Student: Which surface does this minibinder cover? The target is a coenzyme Q-binding protein COQ10 START domain-containing protein from Nitrososphaerota.

Target sequence: MPQFSFEKTSTASRDAVYRVFSDYENYQRTSPEFFPSIRIRSVRNNVAVVEEHMNLGDEEFVIMAKHVTDEPVLHDVYVIGGDAKGSHIQEQFIETPEGTKILVDVDLKLKGKMKLGGMFSKNRYQENYEEILDNFIKIAEN

Starting binder: SFEEFLEAITQYAVEEFGLTDDEEAALREILADFTPGDFDVVETEQDLRDYLEFFANDARRGAAREAAARARRQ

The predicted pose of the binder on its target:
């Protein structure tokens, strides 16, 4: 099962970066090629259940995602249904003198033939996800 | 029991969303590895219906993939 981690930096404040990264309502508008569809199912306090269609690695994932927020420091996404159920993404936001550092940890739970191609699929999945987050950083910096 | 709960929601979903036998089978495969904790986000009847609608659509996609695979083997 692919696990990968990486970090990003931004000159924007931690609050500004956090707001963009955790703005699941607008993922379709800001990154339509990667999020063709977003449907919010419920929001209660810091927990949201969101149906997401995602294009990663030339594959469409249809998931039910649980977004758990601890603003402005943590954003967790748990895949609770659909493709890759059991996967987890954690984004940690750290204030720095230059702006913000974002630590990203991804644990994908793949099944079937997706699991067989994990090494090559992992590289493509990480590249696409980093593209999304780079776009979010650009938005936060403007 | 949780097993009885899963059976009840499966029958509910079949009737509510008009699932075929193949789609019902796919839904049962999806739910087979679920635990009670997977329903912690469900607080209301509307939550449950919305949750089951997602899994019914997931089951339809799974049944369609299996039907396509069968056609290729002919």
């Amino acid at each position: 099962m692919p696990q990968f981690s990486f970090e990003k930096t931004s000159t924007a404040s931690r609050d500004a970066v956090y707001r963009v990264f955790s703005d699941y309502e607008n993922y379709q508008r800001t990154s339509p090629e990667f999020f063709p569809s977003i449907r919010i199912r419920s929001v209660r306090n810091n927990v949201a259940v969101v149906e997401e269609h995602m294009n990663l690695g030339d594959e469409e994932f249809v998931i039910m995602a649980k977004h758990v927020t601890d603003e402005p420091v943590l954003h967790d996404v748990y895949v609770i249904g659909g493709d890759a159920k059991g996967s987890h993404i954690q984004e940690q936001f750290i204030e720095t003198p230059e702006g913000t550092k974002i630590l990203v940890d991804v644990d994908l739970k793949l099944k079937g033939k997706m699991k067989l191609g994990g090494m090559f699929s992992k590289n493509r999945y990480q590249e696409n996800y980093e593209e999304i987050l780079d776009n979010f950083i650009k938005i936060a910096e403007n | 029991s949780f097993e009885e709960f899963l059976e009840a929601i499966t029958q509910y979903a079949v009737e509510e969303f008009g699932l075929t036998d193949d789609e019902e089978a796919a839904l049962r495969e999806i739910l087979a590895d679920f635990t009670p904790g997977d329903f912690d986000v469900v607080e209301t009847e509307q939550d449950l219906r919305d949750y089951l609608e997602f899994f019914a659509n997931d089951a339809r996609r799974g049944a369609a993939r299996e039907a396509a695979a069968r056609a290729r083997r002919q």

Tutor: It covers several strands and adjoining loops, where hydrophobic side chains and glycines lie among charged residues. All structures and binding effects here are computed predictions, not measurements. Each variant makes substitutions in the template, the best binder so far.

Student: What do Phe54Ile and Arg61Pro do? In the binder's third helix, Phe54 rests against target Glu51, Val62, Ile63, Met64, Gly81 and Gly82, while Arg61 meets target Val62.

Tutor: Predicted binding is greatly reduced, with no reliable placement of the binder. Isoleucine probably covers less surface, and proline may disrupt the helix.

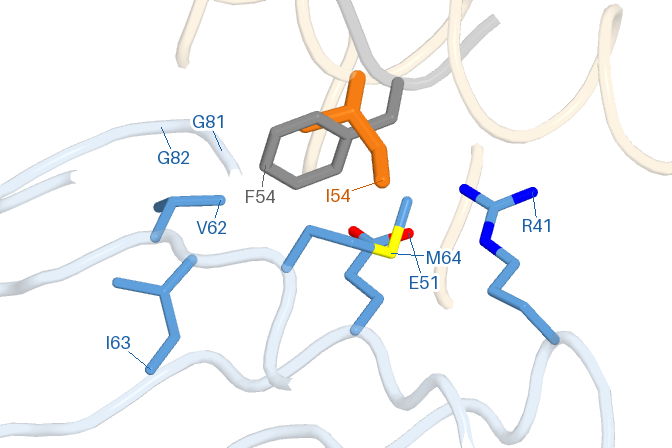
Phe54Ile overlaid on the template's pose, old side chain gray and new orange, with target residues including Val62 and Met64 blue. Only one of the repeated predictions is pictured each time, with dashes for its possible hydrogen bonds; a bond that most other predictions lack is treated as absent in the text.

Student: And Asp38Arg with Val41Ile? Both are loop positions: Asp38 forms a salt bridge with target Lys85, and Val41 touches target Val49, Lys66 and Ile80.

Tutor: Predicted binding is sharply reduced, and the pose is uncertain. Arginine may repel the lysine, though isoleucine could contribute too.

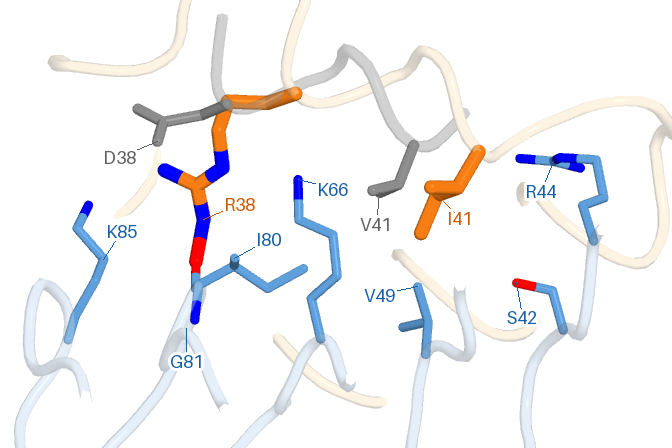
Asp38Arg and Val41Ile with target Val49, Ile80 and Lys85.

Student: What about Phe34Gln and Asp47Arg? Loop residue Phe34 leans on target Lys85, and helical Asp47 pairs with target Arg44.

Tutor: They leave predicted binding far reduced, without a dependable pose. Likely costs are lost aromatic packing and two arginines facing each other.

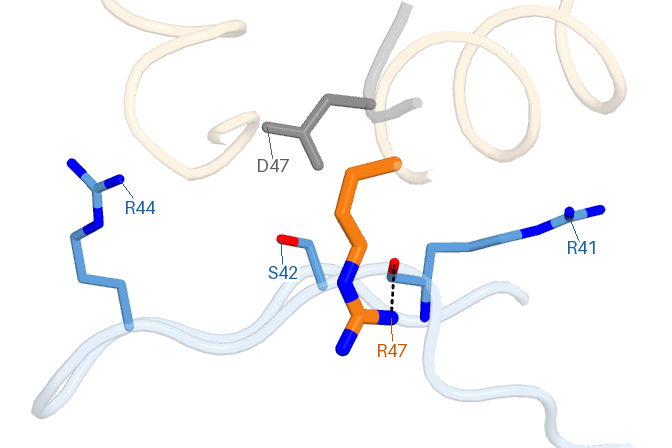
Asp47Arg with target Arg41, Ser42 and Arg44.

Student: Binder Asp50 only grazes target Arg41. How does Asp50Glu fare with Arg61Gln, which replaces a neighbor of target Val62?

Tutor: Predicted binding is greatly reduced. No trustworthy pose emerges, so contacts cannot explain why.

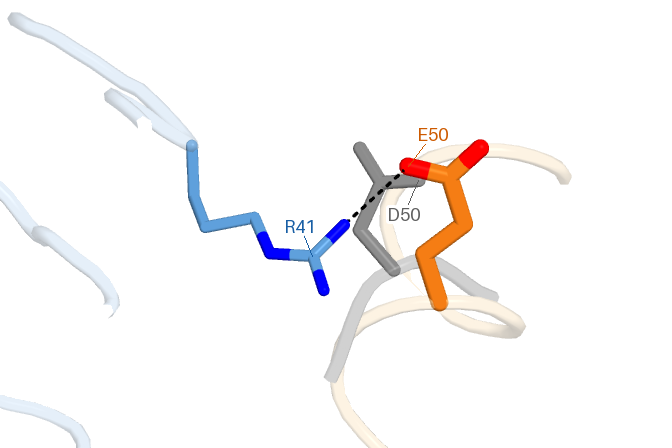
Asp50Glu beside target Arg41.

Student: Suppose Glu53Gly replaces a salt-bridge partner of target Arg41, and Phe54Lys the ring against target Met64?

Tutor: Predicted binding is severely reduced, with no convincing placement. Glycine may loosen the helix, and burying lysine's charge is probably costly.

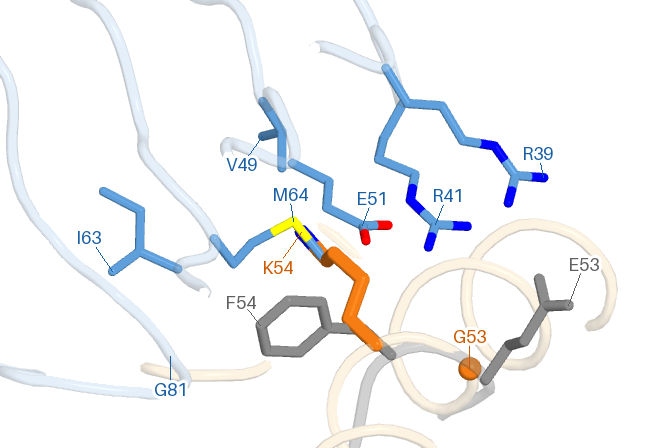
Glu53Gly and Phe54Lys overlaid on the template's pose, with target Arg41, Glu51 and Met64.

Student: What of Asp50Ala with Asp58Tyr? In the third helix, Asp50 skims target Arg41, and Asp58 sits near the similarly charged target Asp83.

Tutor: Predicted binding is improved, and this variant becomes the template. Ala50 settles against target Arg41. Tyr58 lies against target Gly82 and Asp83, hydrogen bonding to the latter's backbone and side chain. Trading repulsion for hydrogen bonds plausibly helps, as may alanine's preference for helices, but their shares cannot be separated.

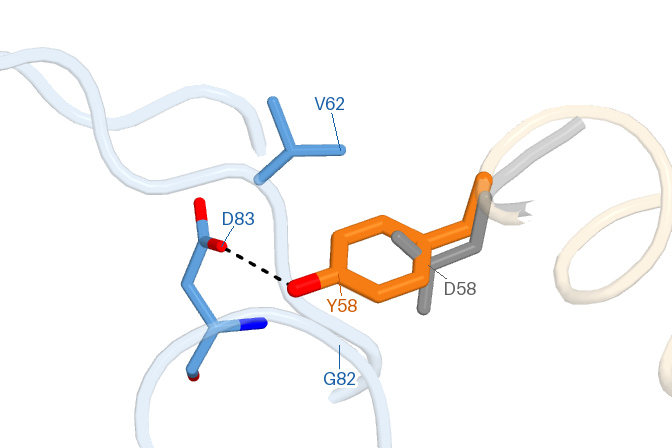
Asp58Tyr with target Val62, Gly82 and Asp83.

Student: And Phe54Leu with Tyr58Glu, replacing the rings against target Met64 and Asp83?

Tutor: Predicted binding is greatly reduced, and the pose is unreliable. Glutamate probably restores the repulsion, while leucine lacks a flat face to lay over glycines.

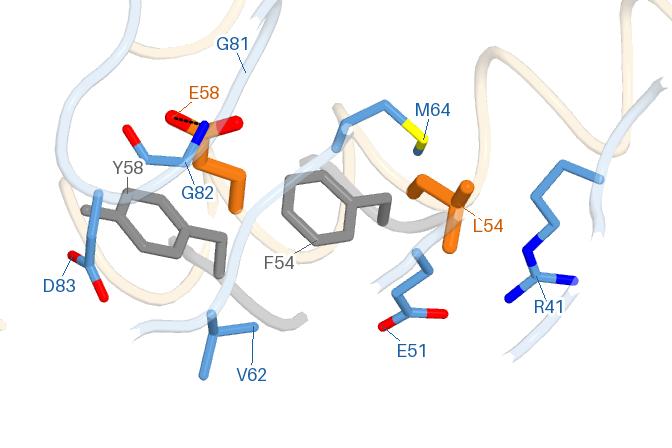
Phe54Leu and Tyr58Glu with target Met64, Gly82 and Asp83.

Student: Binder Phe54 and Phe55 both touch target Gly81. What follows from Phe54Val and Phe55Val?

Tutor: Heavily reduced predicted binding, with no settled pose. Valine is short and branches near the backbone, so both reach and helix stability may suffer.

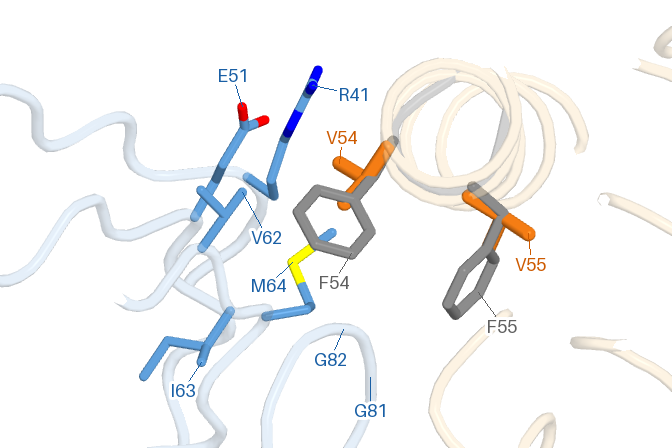
Phe54Val and Phe55Val overlaid on the template's pose, with target Met64 and Gly81.

Student: How about Asp47Asn and Arg61Ala, where the old residues pair with target Arg44 and touch target Val62, respectively?

Tutor: Predicted binding is strongly reduced. Asn47 merely brushes target Ser42, and Ala61 has no lasting contact. Asparagine keeps aspartate's shape without its charge, so the lost salt bridge may matter, alongside the lost packing.

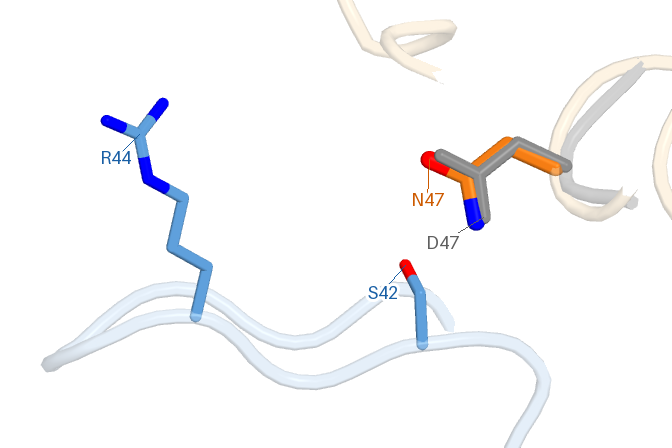
Asp47Asn with target Ser42 and Arg44.

Student: Binder loop residue Asp33 forms a salt bridge with target Lys111. What if Asp33Leu accompanies Arg61Trp, beside target Val62?

Tutor: Predicted binding is reduced. Leu33 hardly reaches target Lys111, Trp61 only skims target Asp83, and binder Phe54 loses contact with target Gly81. Neither hydrophobic replacement seems to repay what it removes.

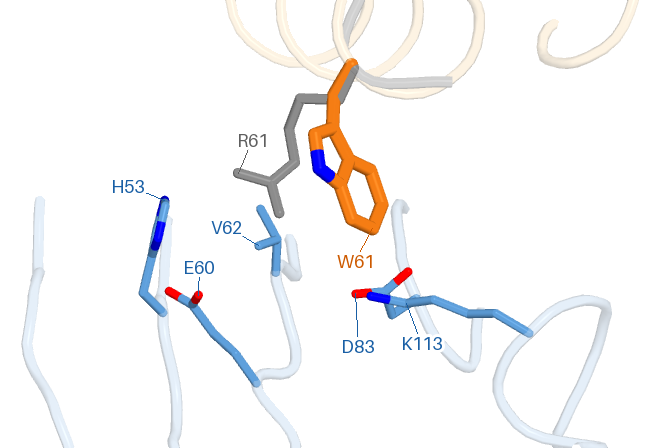
Arg61Trp with target Glu60, Val62 and Asp83.

Student: And Phe34Leu with Glu53Tyr, at the contact with target Lys85 and the salt bridge with target Arg41?

Tutor: Here predicted binding is reduced. Leu34 keeps its contact, but Tyr53 scarcely meets the arginine. Losing that charge pair may be the cost, although binder Arg61 gains one with target Asp83.

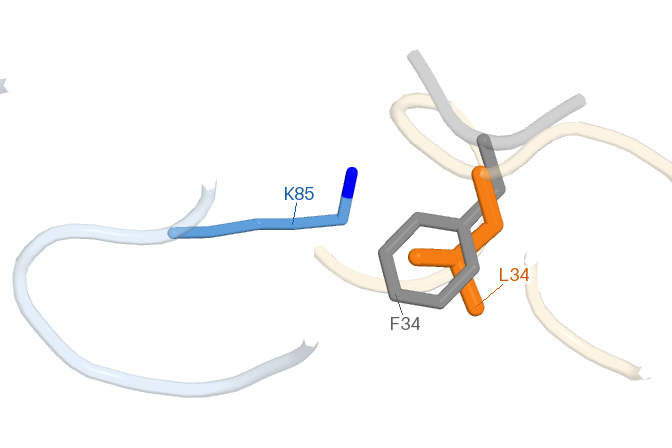
Phe34Leu beside target Lys85.

Student: What happens with Phe34Ile and Phe54Ile, replacing the rings on target Lys85 and around target Met64?

Tutor: Predicted binding is greatly reduced, with no credible pose. Both variants carrying Ile54 behave this way, suggesting a poor fit, though neither isolates it.

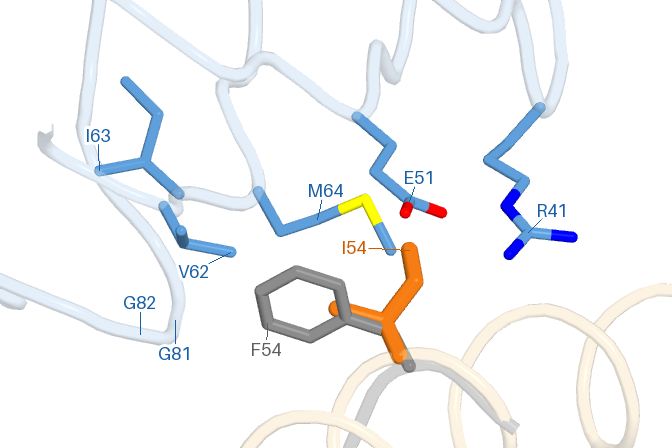
Phe54Ile overlaid on the template's pose, with target Val62, Met64 and Gly81.

Student: Consider Glu43Trp and Tyr58Asn. Loop residue Glu43 lies along target Arg44 in a salt bridge, and Tyr58 hydrogen bonds to target Asp83.

Tutor: Predicted binding is sharply reduced. Trp43 touches target Ser42, Arg44 and Val47, but the salt bridges from binder positions 43 and 47 both vanish. Asn58 just grazes target Gly82. The added packing apparently cannot cover these losses.

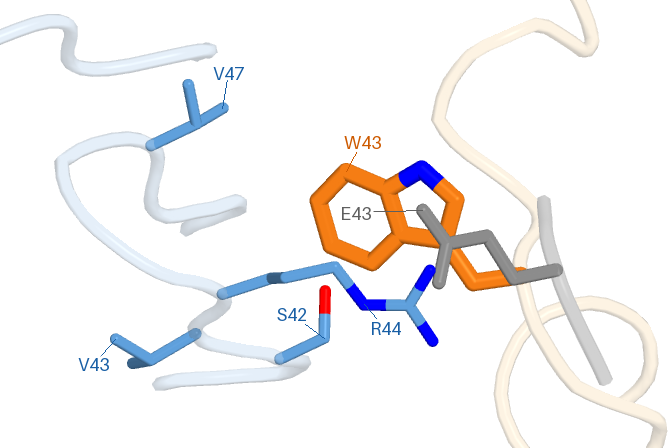
Glu43Trp with target Ser42, Arg44 and Val47.

Student: What about Asp47Glu and Phe54Thr, changing partners of target Arg44 and Met64?

Tutor: Predicted binding is far reduced, and placement is uncertain. Glutamate preserves the charge, so small, polar threonine is the likelier cause, though the longer acid may also fit badly.

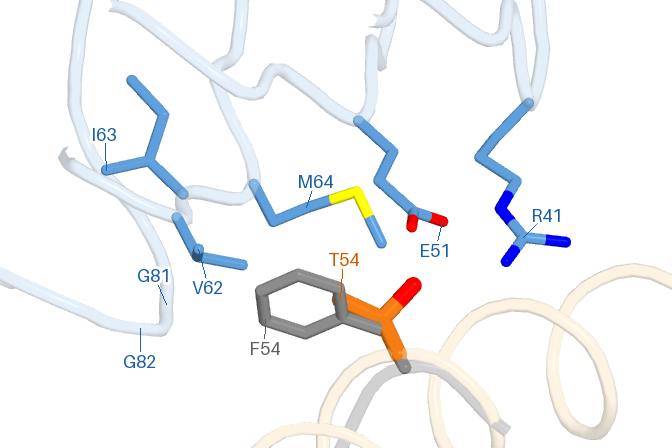
Phe54Thr overlaid on the template's pose, with target Val62, Met64 and Gly81.

Student: And Tyr12Phe with Val41Trp? Tyr12, in the first helix, has no stable target contact, while Val41 meets target Val49, Lys66 and Ile80.

Tutor: Predicted binding is greatly improved, making this the template. Trp41 lies against target Ser42, Val49 and Ile80 and makes a backbone hydrogen bond to target Arg44. Binder Tyr51 gains a hydrogen bond to the backbone of target Ile80, while binder Phe55 leaves target Gly81. The larger ring plausibly fills this partly hydrophobic patch better. Phe12 has no stable contact either, but could act indirectly.

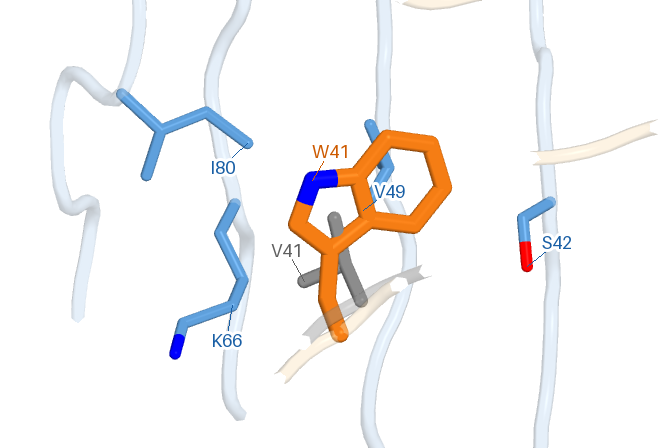
Val41Trp with target Ser42, Val49, Lys66 and Ile80.

Student: How do Phe34Tyr and Glu53Asp fare, where the old residues meet target Lys85 and Arg41?

Tutor: Predicted binding is essentially unchanged, so the template stays. Tyr34 keeps the lysine contact, and binder Arg61 hydrogen bonds to the backbone of target Glu60. Asp53 pairs with target Arg39 and Arg41 but approaches target Glu51, so attraction and repulsion may cancel.

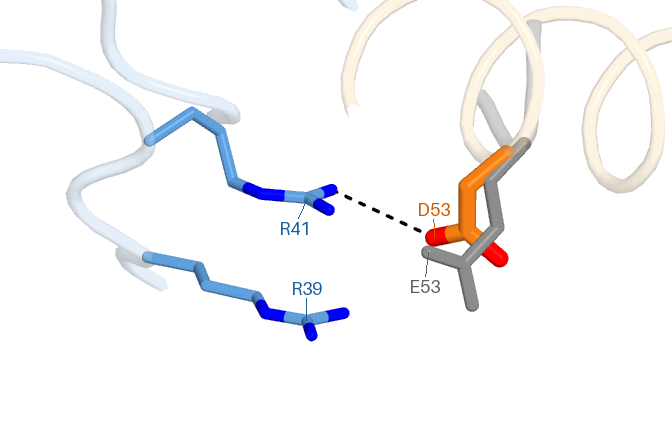
Glu53Asp with target Arg39 and Arg41.

Student: What of Asp47His and Phe54Trp, at the salt bridge with target Arg44 and the patch around target Met64?

Tutor: Predicted binding is strongly reduced. Trp54 keeps phenylalanine's partners, but His47 only brushes target Arg41 and Ser42. Binder Trp41 and Tyr51 both lose target Ile80, despite new contacts elsewhere with target Arg41 and Lys85. The missing charge or bulkier ring may shift the binder.

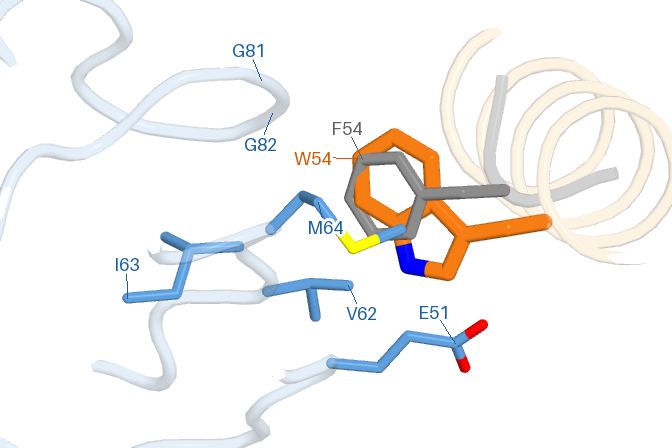
Phe54Trp with target Glu51, Val62 and Met64.

Student: And Phe54Met with Arg61Ile? Phe54 covers that same patch, while Arg61 in this template lightly touches target Glu60 and Val62.

Tutor: Predicted binding is greatly reduced. Met54 retains only target Ile63, Met64 and Gly81, and Ile61 has no steady partner. A flexible chain probably covers this surface less well than a ring.

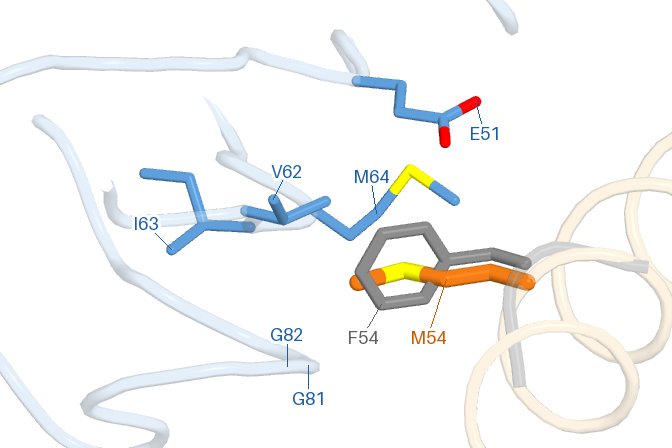
Phe54Met with target Ile63, Met64 and Gly81.

Student: Which design comes out best overall?

Tutor: The one carrying Tyr12Phe, Val41Trp, Asp50Ala and Asp58Tyr. Its predicted binding is greatly improved over the start, and its interface is confidently modelled.

Final binder: SFEEFLEAITQFAVEEFGLTDDEEAALREILADFTPGDFDWVETEQDLRAYLEFFANYARRGAAREAAARARRQ

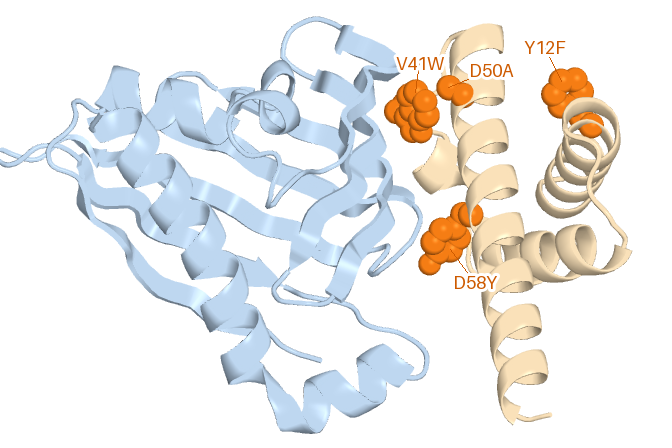
The final complex, target pale blue and binder pale orange, with side chains changed from the start as orange spheres.

Student: So what does this target want from a binder?

Tutor: The predictions favor aromatic side chains over the strands and adjoining glycines: binder Trp41 on target Val49 and Ile80, binder Tyr51 on target Met64 and Ile80, binder Phe54 across target Val62, Met64 and the glycines, and binder Tyr58 hydrogen bonding to target Asp83.

Around these, the favored design has a small alanine at 50 and acids facing the target's positive charges: 33 to Lys111, 38 to Lys85, 43 and 47 to Arg44, and 53 to Arg41.

The predictions disfavor replacing binder Phe54, removing or reversing those charges, and placing an acid at 58. Every variant replacing binder Arg61 also fares worse, despite its modest contacts. Because the substitutions come in pairs, each preference for a single position remains an inference.